Q: What is the target, and where does the binder sit?

A: It is a PBS lyase from Clostridiaceae, possibly a single domain of it. The binder, a nanobody, sits on a patch of helices and loops. All structures and binding effects here are computational predictions, not measurements.

Q: The target sequence is: MKKLTWSQIEEMSDTEITYLLYLEGKDIKTICRIRGIDRVDAERHIIEGKIKYRIFEGTKNTEDIVKRLLRCHKDERQNALKIMGTQDIKKLERYALENLYTSTRDECLFYIWLLGEIKSKDAVQAIITFLRCRDGNIKRICCSALGKIGDLRAEDSLILCLDENRTQIKEYAIKALGRIKSKKALERLKKISLDENERDYIKRLQILPLMR

The starting nanobody is: QVQLVESGGGLVQTGGSLRLSCAASGRTSSIAAMGWFRQAPGKEREFVSSIDLSDGDTFYANSVKGRFTISRDNAKNTVYLQMNSLKAEDTAVYYCAAAYISVVEEDLRAFYVYWGQGTQVTVSS

With each chain numbered sequentially, rather than by an antibody scheme, how do they meet?

A: The nanobody's CDR2 gathers around target R134. Its CDR3 covers the target's loop from Y101 to T104, helical residues including F130, R132 and I138, and C133. This design is the first baseline, and each round is built on and compared with the baseline of the moment.

Q: What does Y100R do in the nanobody's CDR3?

A: The modelled interface deteriorates sharply. The tyrosine lies against target T102, S103 and T104, whereas the arginine variant has no reliable placement. A flexible, charged side chain is probably a poor replacement for a flat ring against this loop.

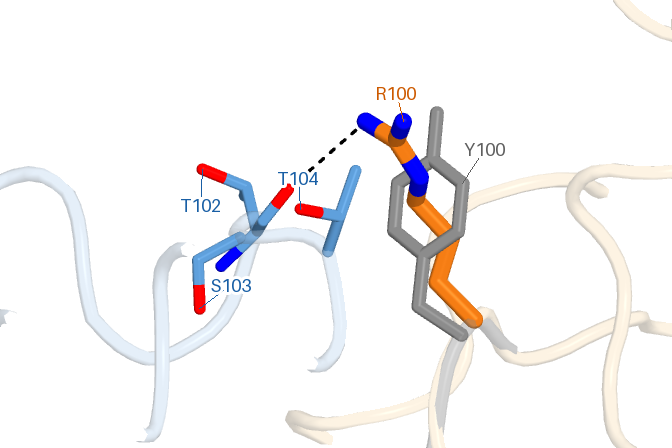
Y100R beside target T102, S103 and T104, with the old side chain gray, the new one orange and target residues blue. These views use one predicted model apiece and draw its polar contacts as dashes; the text counts only contacts that most of the models share.

Q: How about F59N in CDR2, with V103E and V113M in CDR3?

A: Together they make the modelled interface deteriorate badly. The original residues touch target R134, C133 and T102, respectively. The variant's position is too uncertain to show which substitution is responsible.

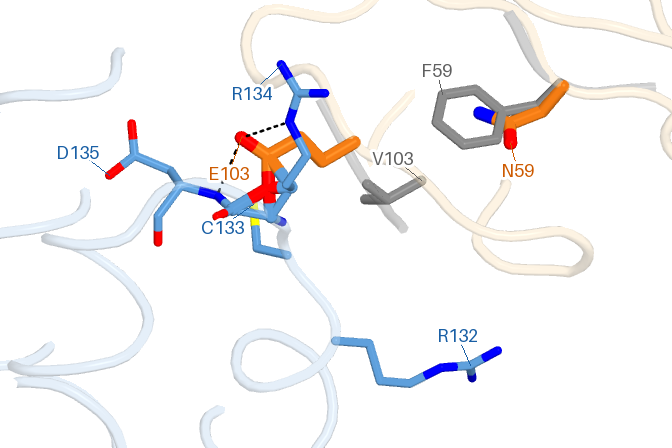
V103E and F59N near target R132, C133, R134 and D135.

Q: And A110I in CDR3?

A: The modelled interface improves, and I110 enters the baseline. Both alanine and isoleucine rest against target Y101, but the longer side chain plausibly covers more of its ring.

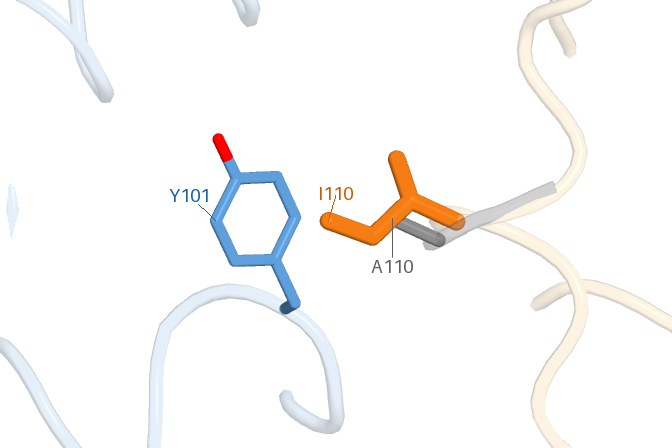
A110I beside target Y101.

Q: What comes of D57E in CDR2, with L108F and F111Q in CDR3?

A: The modelled interface deteriorates greatly, leaving no dependable pose. In the baseline, binder D57 forms a salt bridge with target R134, binder L108 leans on target R132, and binder F111 nestles against target Y101, T129 and F130. Putting a polar amide among those rings may be costly, but this round cannot isolate it.

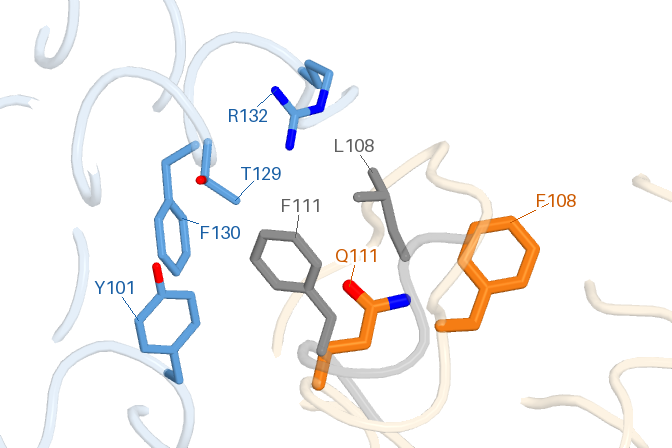
L108F and F111Q among target Y101, T129, F130 and R132.

Q: What about D52W in CDR2?

A: The modelled interface deteriorates severely. The aspartate both lies against target R134 and pairs with its charge. Tryptophan is neutral and much bulkier, either of which could explain why the variant finds no settled position.

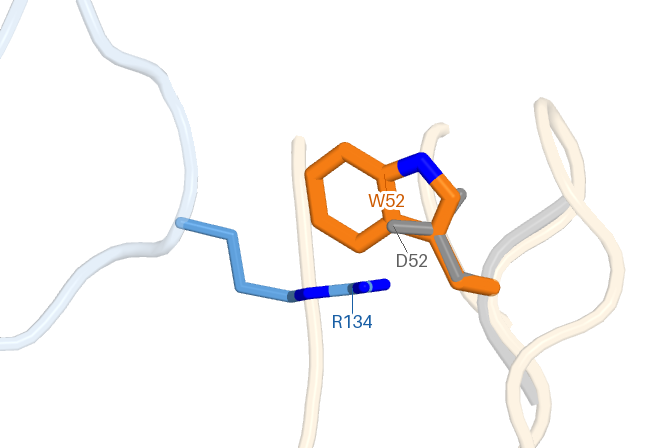
D52W near target R134, with the variant overlaid on the baseline pose.

Q: Suppose D52F comes with E105D and I110A in CDR3?

A: Again the modelled interface deteriorates steeply, with no trustworthy pose. Binder D52 loses the charge that pairs with target R134, binder E105's acid facing target R132 is shortened, and the gain at target Y101 is undone. The aromatic at binder position 52 echoes the previous round, though the blame may be shared.

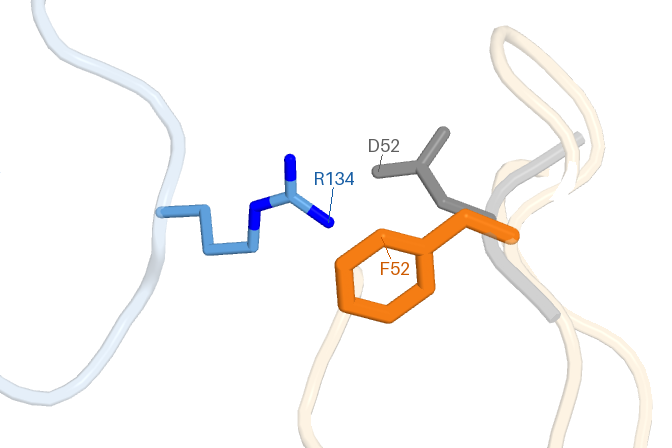
D52F beside target R134.

Q: How does I101Y fare in CDR3?

A: The modelled interface deteriorates. The isoleucine tucks against target F130 and I138. Tyrosine keeps those neighbors, reaches target R105, C108 and C133, and hydrogen-bonds to target S103 and the backbone of S103 and T104. These added contacts do not explain the loss; perhaps this largely nonpolar recess suits a compact side chain.

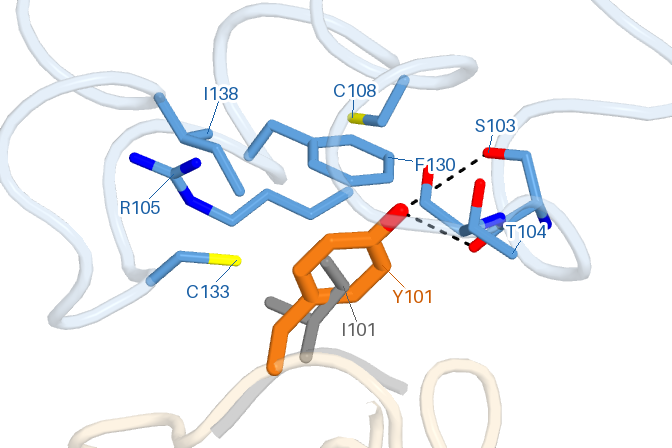
I101Y among target S103, T104, R105, C108, F130, C133 and I138.

Q: And Y100N together with I110A?

A: Here the modelled interface deteriorates too. Asparagine trades the ring's broad contact for hydrogen bonds to the backbone of target T102 and S103, while alanine still touches target Y101. Since I110A reverses an earlier gain, the asparagine's own effect is unclear.

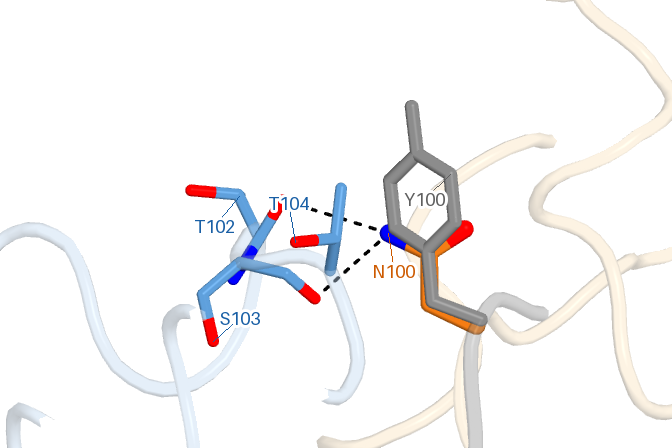
Y100N beside target T102, S103 and T104.

Q: What happens with D52Y and F111Y?

A: The modelled interface deteriorates heavily, and the placement becomes uncertain. Binder position 52 again gives up the acid for target R134, while position 111 brings a hydroxyl toward target Y101, T129 and F130. The first change could be enough, so little can be said about the second.

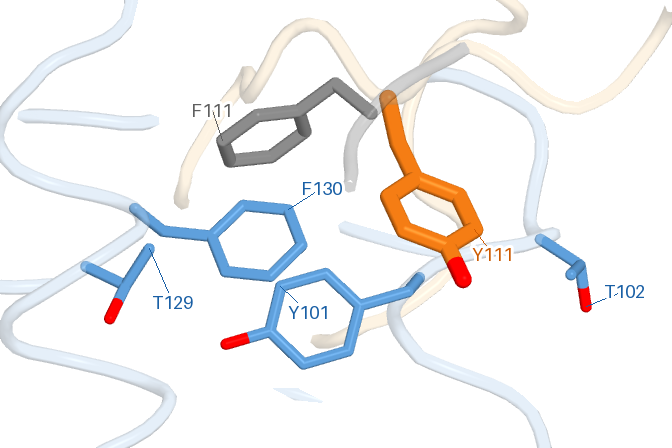
F111Y near target Y101, T102, T129 and F130, with the variant overlaid on the baseline pose.

Q: What of S30D in CDR1 with D57K in CDR2?

A: The modelled interface improves, and both join the baseline. Serine only grazes target T104, whereas aspartate rests against it. Lysine still lies along target R134 but loses the salt bridge, and binder E105 gains packing against target R132. Neither substitution can be credited alone, but an acid at binder position 57 appears dispensable.

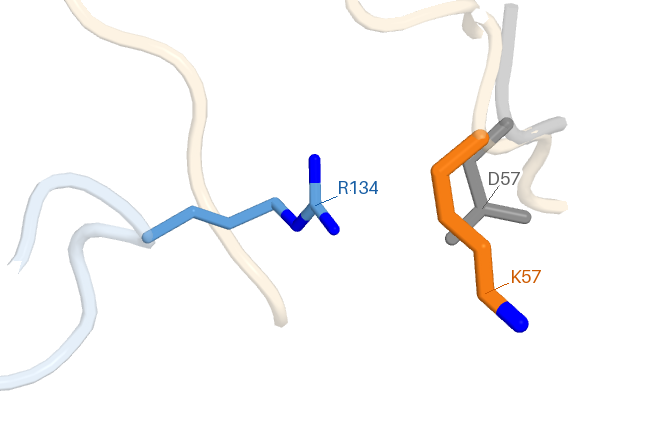
D57K beside target R134.

Q: What does V113P do in CDR3?

A: It makes the modelled interface deteriorate. Valine and proline both touch target T102, so the contacts offer no explanation. Proline's rigid backbone and missing amide hydrogen may disturb the base of the loop.

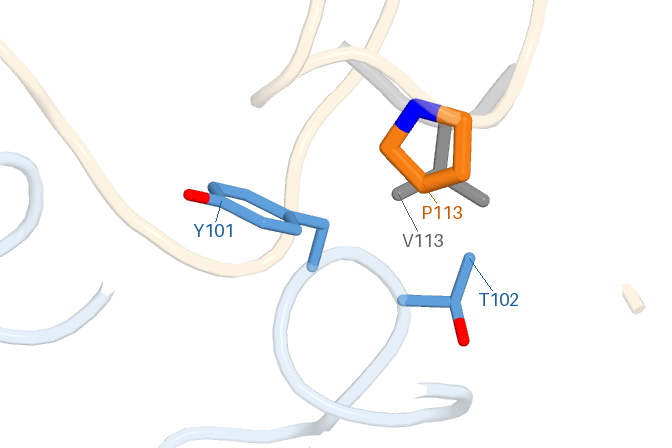
V113P beside target Y101 and T102.

Q: How about I101W, V103D and I110H, all in CDR3?

A: The modelled interface deteriorates drastically, with no credible pose. The residues replaced are all aliphatic: binder I101 meets target C108 and I138, binder V103 meets target C133, and binder I110 meets target Y101. Crowding by tryptophan would fit the tyrosine result, but the new polar groups could also matter.

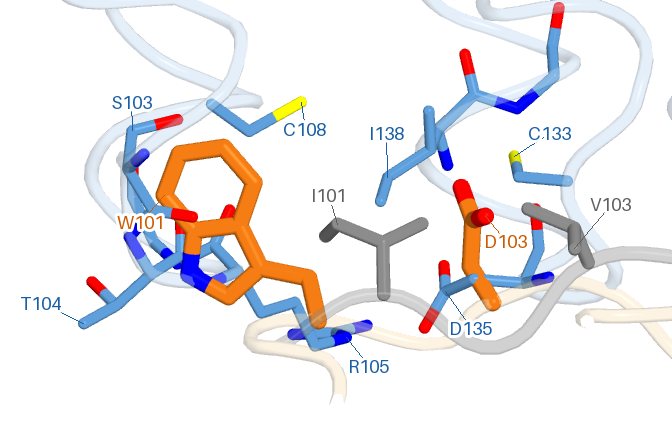
I101W and V103D overlaid on the baseline pose, near target S103 to D106, C108, C133, D135, I138 and K139.

Q: And F59L with V103P and E105D?

A: With this trio the modelled interface improves, and all are carried forward. Leucine gives up phenylalanine's steady contact with target R134, and proline only brushes target R132, C133 and R134, where valine rested on C133. Binder D105 keeps the salt bridge to target R132 but not the packing. Meanwhile binder D107 gains a salt bridge to that arginine, and binder I101 and V104 settle against target C133. The loop may be seated better, though no single cause is isolated.

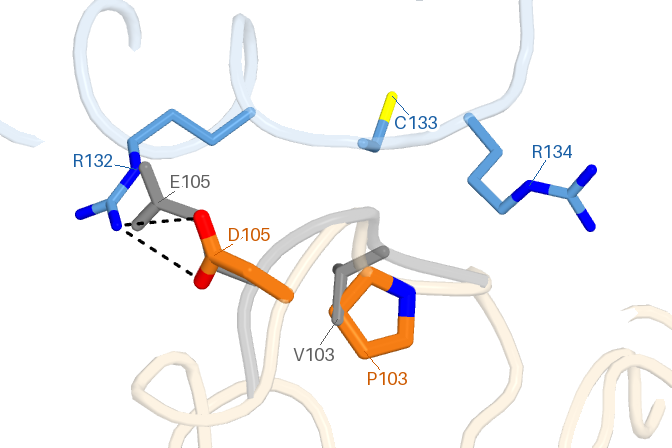
V103P and E105D near target R132, C133 and R134.

Q: What follows from K57M and I110K?

A: The modelled interface holds about level, so the baseline stays. Methionine lies on target R134 as lysine does, and the new lysine lies on target Y101 as isoleucine does. Both positions may mainly need a stretch of hydrocarbon, although opposing effects could cancel.

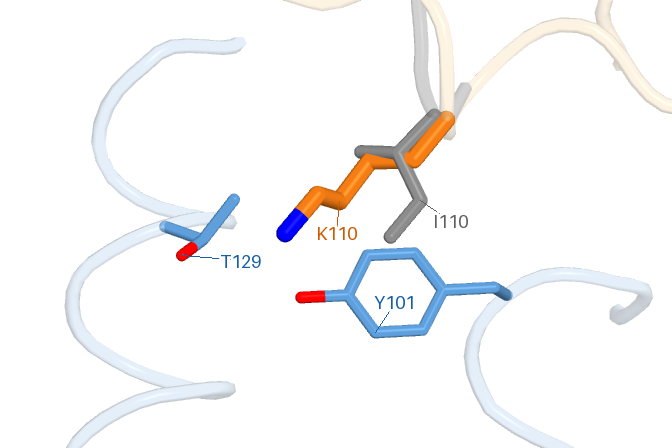
I110K beside target Y101 and T129.

Q: What about Y100D with I110R?

A: The modelled interface deteriorates markedly, and no pose is reliable. Charged groups replace the ring on target T102, S103 and T104 and the isoleucine on target Y101. Given the earlier Y100R result and the apparent tolerance for lysine at binder position 110, losing the tyrosine is the likelier cause.

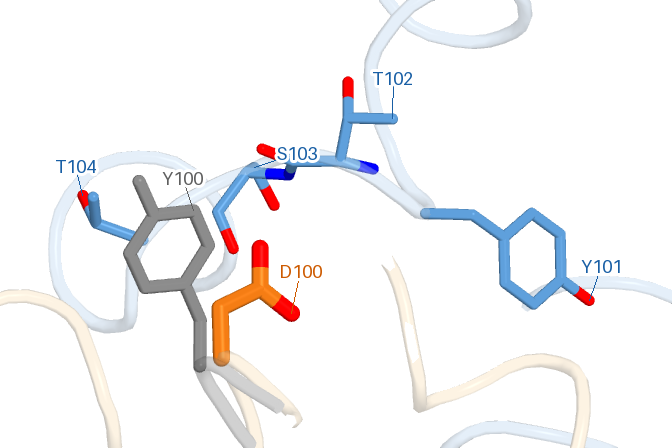
Y100D near target Y101, T102, S103 and T104, with the variant overlaid on the baseline pose.

Q: How does V104D do in CDR3?

A: The modelled interface deteriorates. Aspartate keeps the backbone hydrogen bond to target R132 and the packing on R132 and C133, and adds a salt bridge to target K139. However, it loses valine's contact with target R134. The new charge pair probably does not repay that loss and the cost of partly burying an acid.

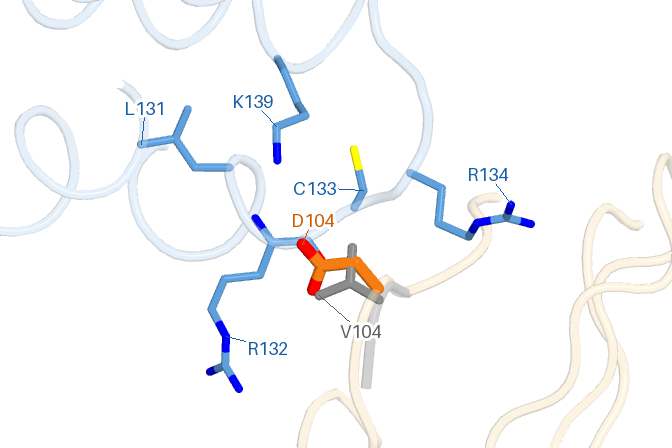
V104D among target L131, R132, C133, R134 and K139.

Q: And S102K with L108F, both in CDR3?

A: The modelled interface deteriorates by a wide margin, leaving the placement unresolved. The serine sits against target R134, hydrogen-bonded backbone to backbone, and the leucine rests on target R132. Lysine may crowd or repel target R134, but L108F is never tested alone and could contribute.

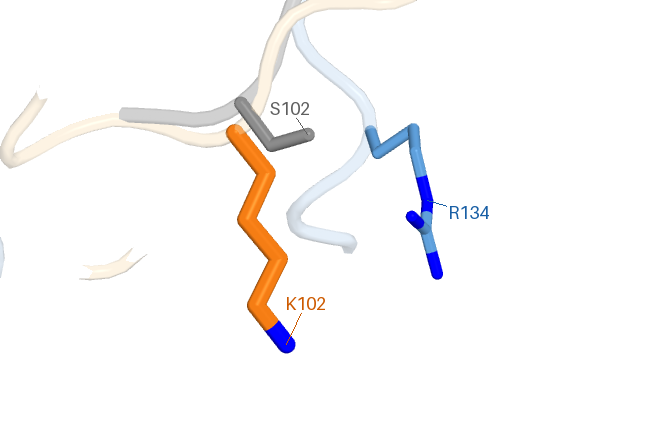
S102K beside target R134.

Q: Which design comes out best overall?

A: The one carrying S30D, D57K, F59L, V103P, E105D and A110I. Its modelled interface improves greatly on the start, and its pose is predicted with confidence.

Its sequence is: QVQLVESGGGLVQTGGSLRLSCAASGRTSDIAAMGWFRQAPGKEREFVSSIDLSDGKTLYANSVKGRFTISRDNAKNTVYLQMNSLKAEDTAVYYCAAAYISPVDEDLRIFYVYWGQGTQVTVSS

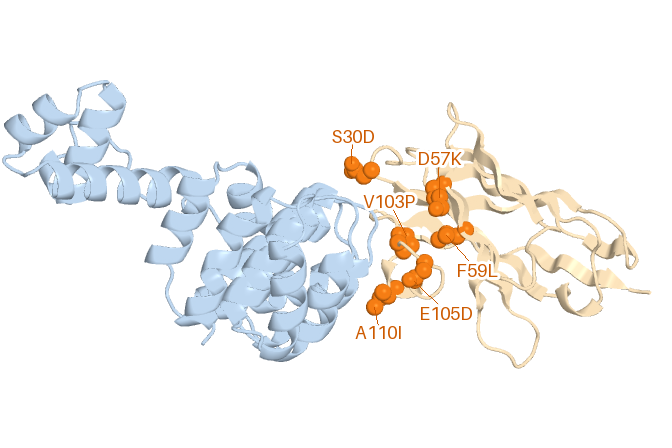
The whole final complex, with the target pale blue, the binder pale orange and side chains that differ from the start as orange spheres.

Q: So what does this target want from a binder?

A: The predictions favor acids around two target arginines: binder D52 and D55 for R134, and binder D105 and D107 for R132. Between them, binder S102 and V104 hydrogen-bond to the target's backbone, with a small side chain retained at the first and a nonpolar one favored at the second.

They also favor well-fitted packing: binder Y100's ring on target T102 to T104, compact binder I101 against target C108, F130, C133 and I138, and something longer than alanine at binder position 110 on target Y101. Binder L108 and F111 are retained, though their replacements appear only in combinations. Binder position 57 seems permissive.

The predictions disfavor, on the binder, aromatics at 52 or 101, charges at 100, aspartate at 104 and proline at 113. Extra hydrogen bonds or salt bridges do not by themselves make a better modelled interface.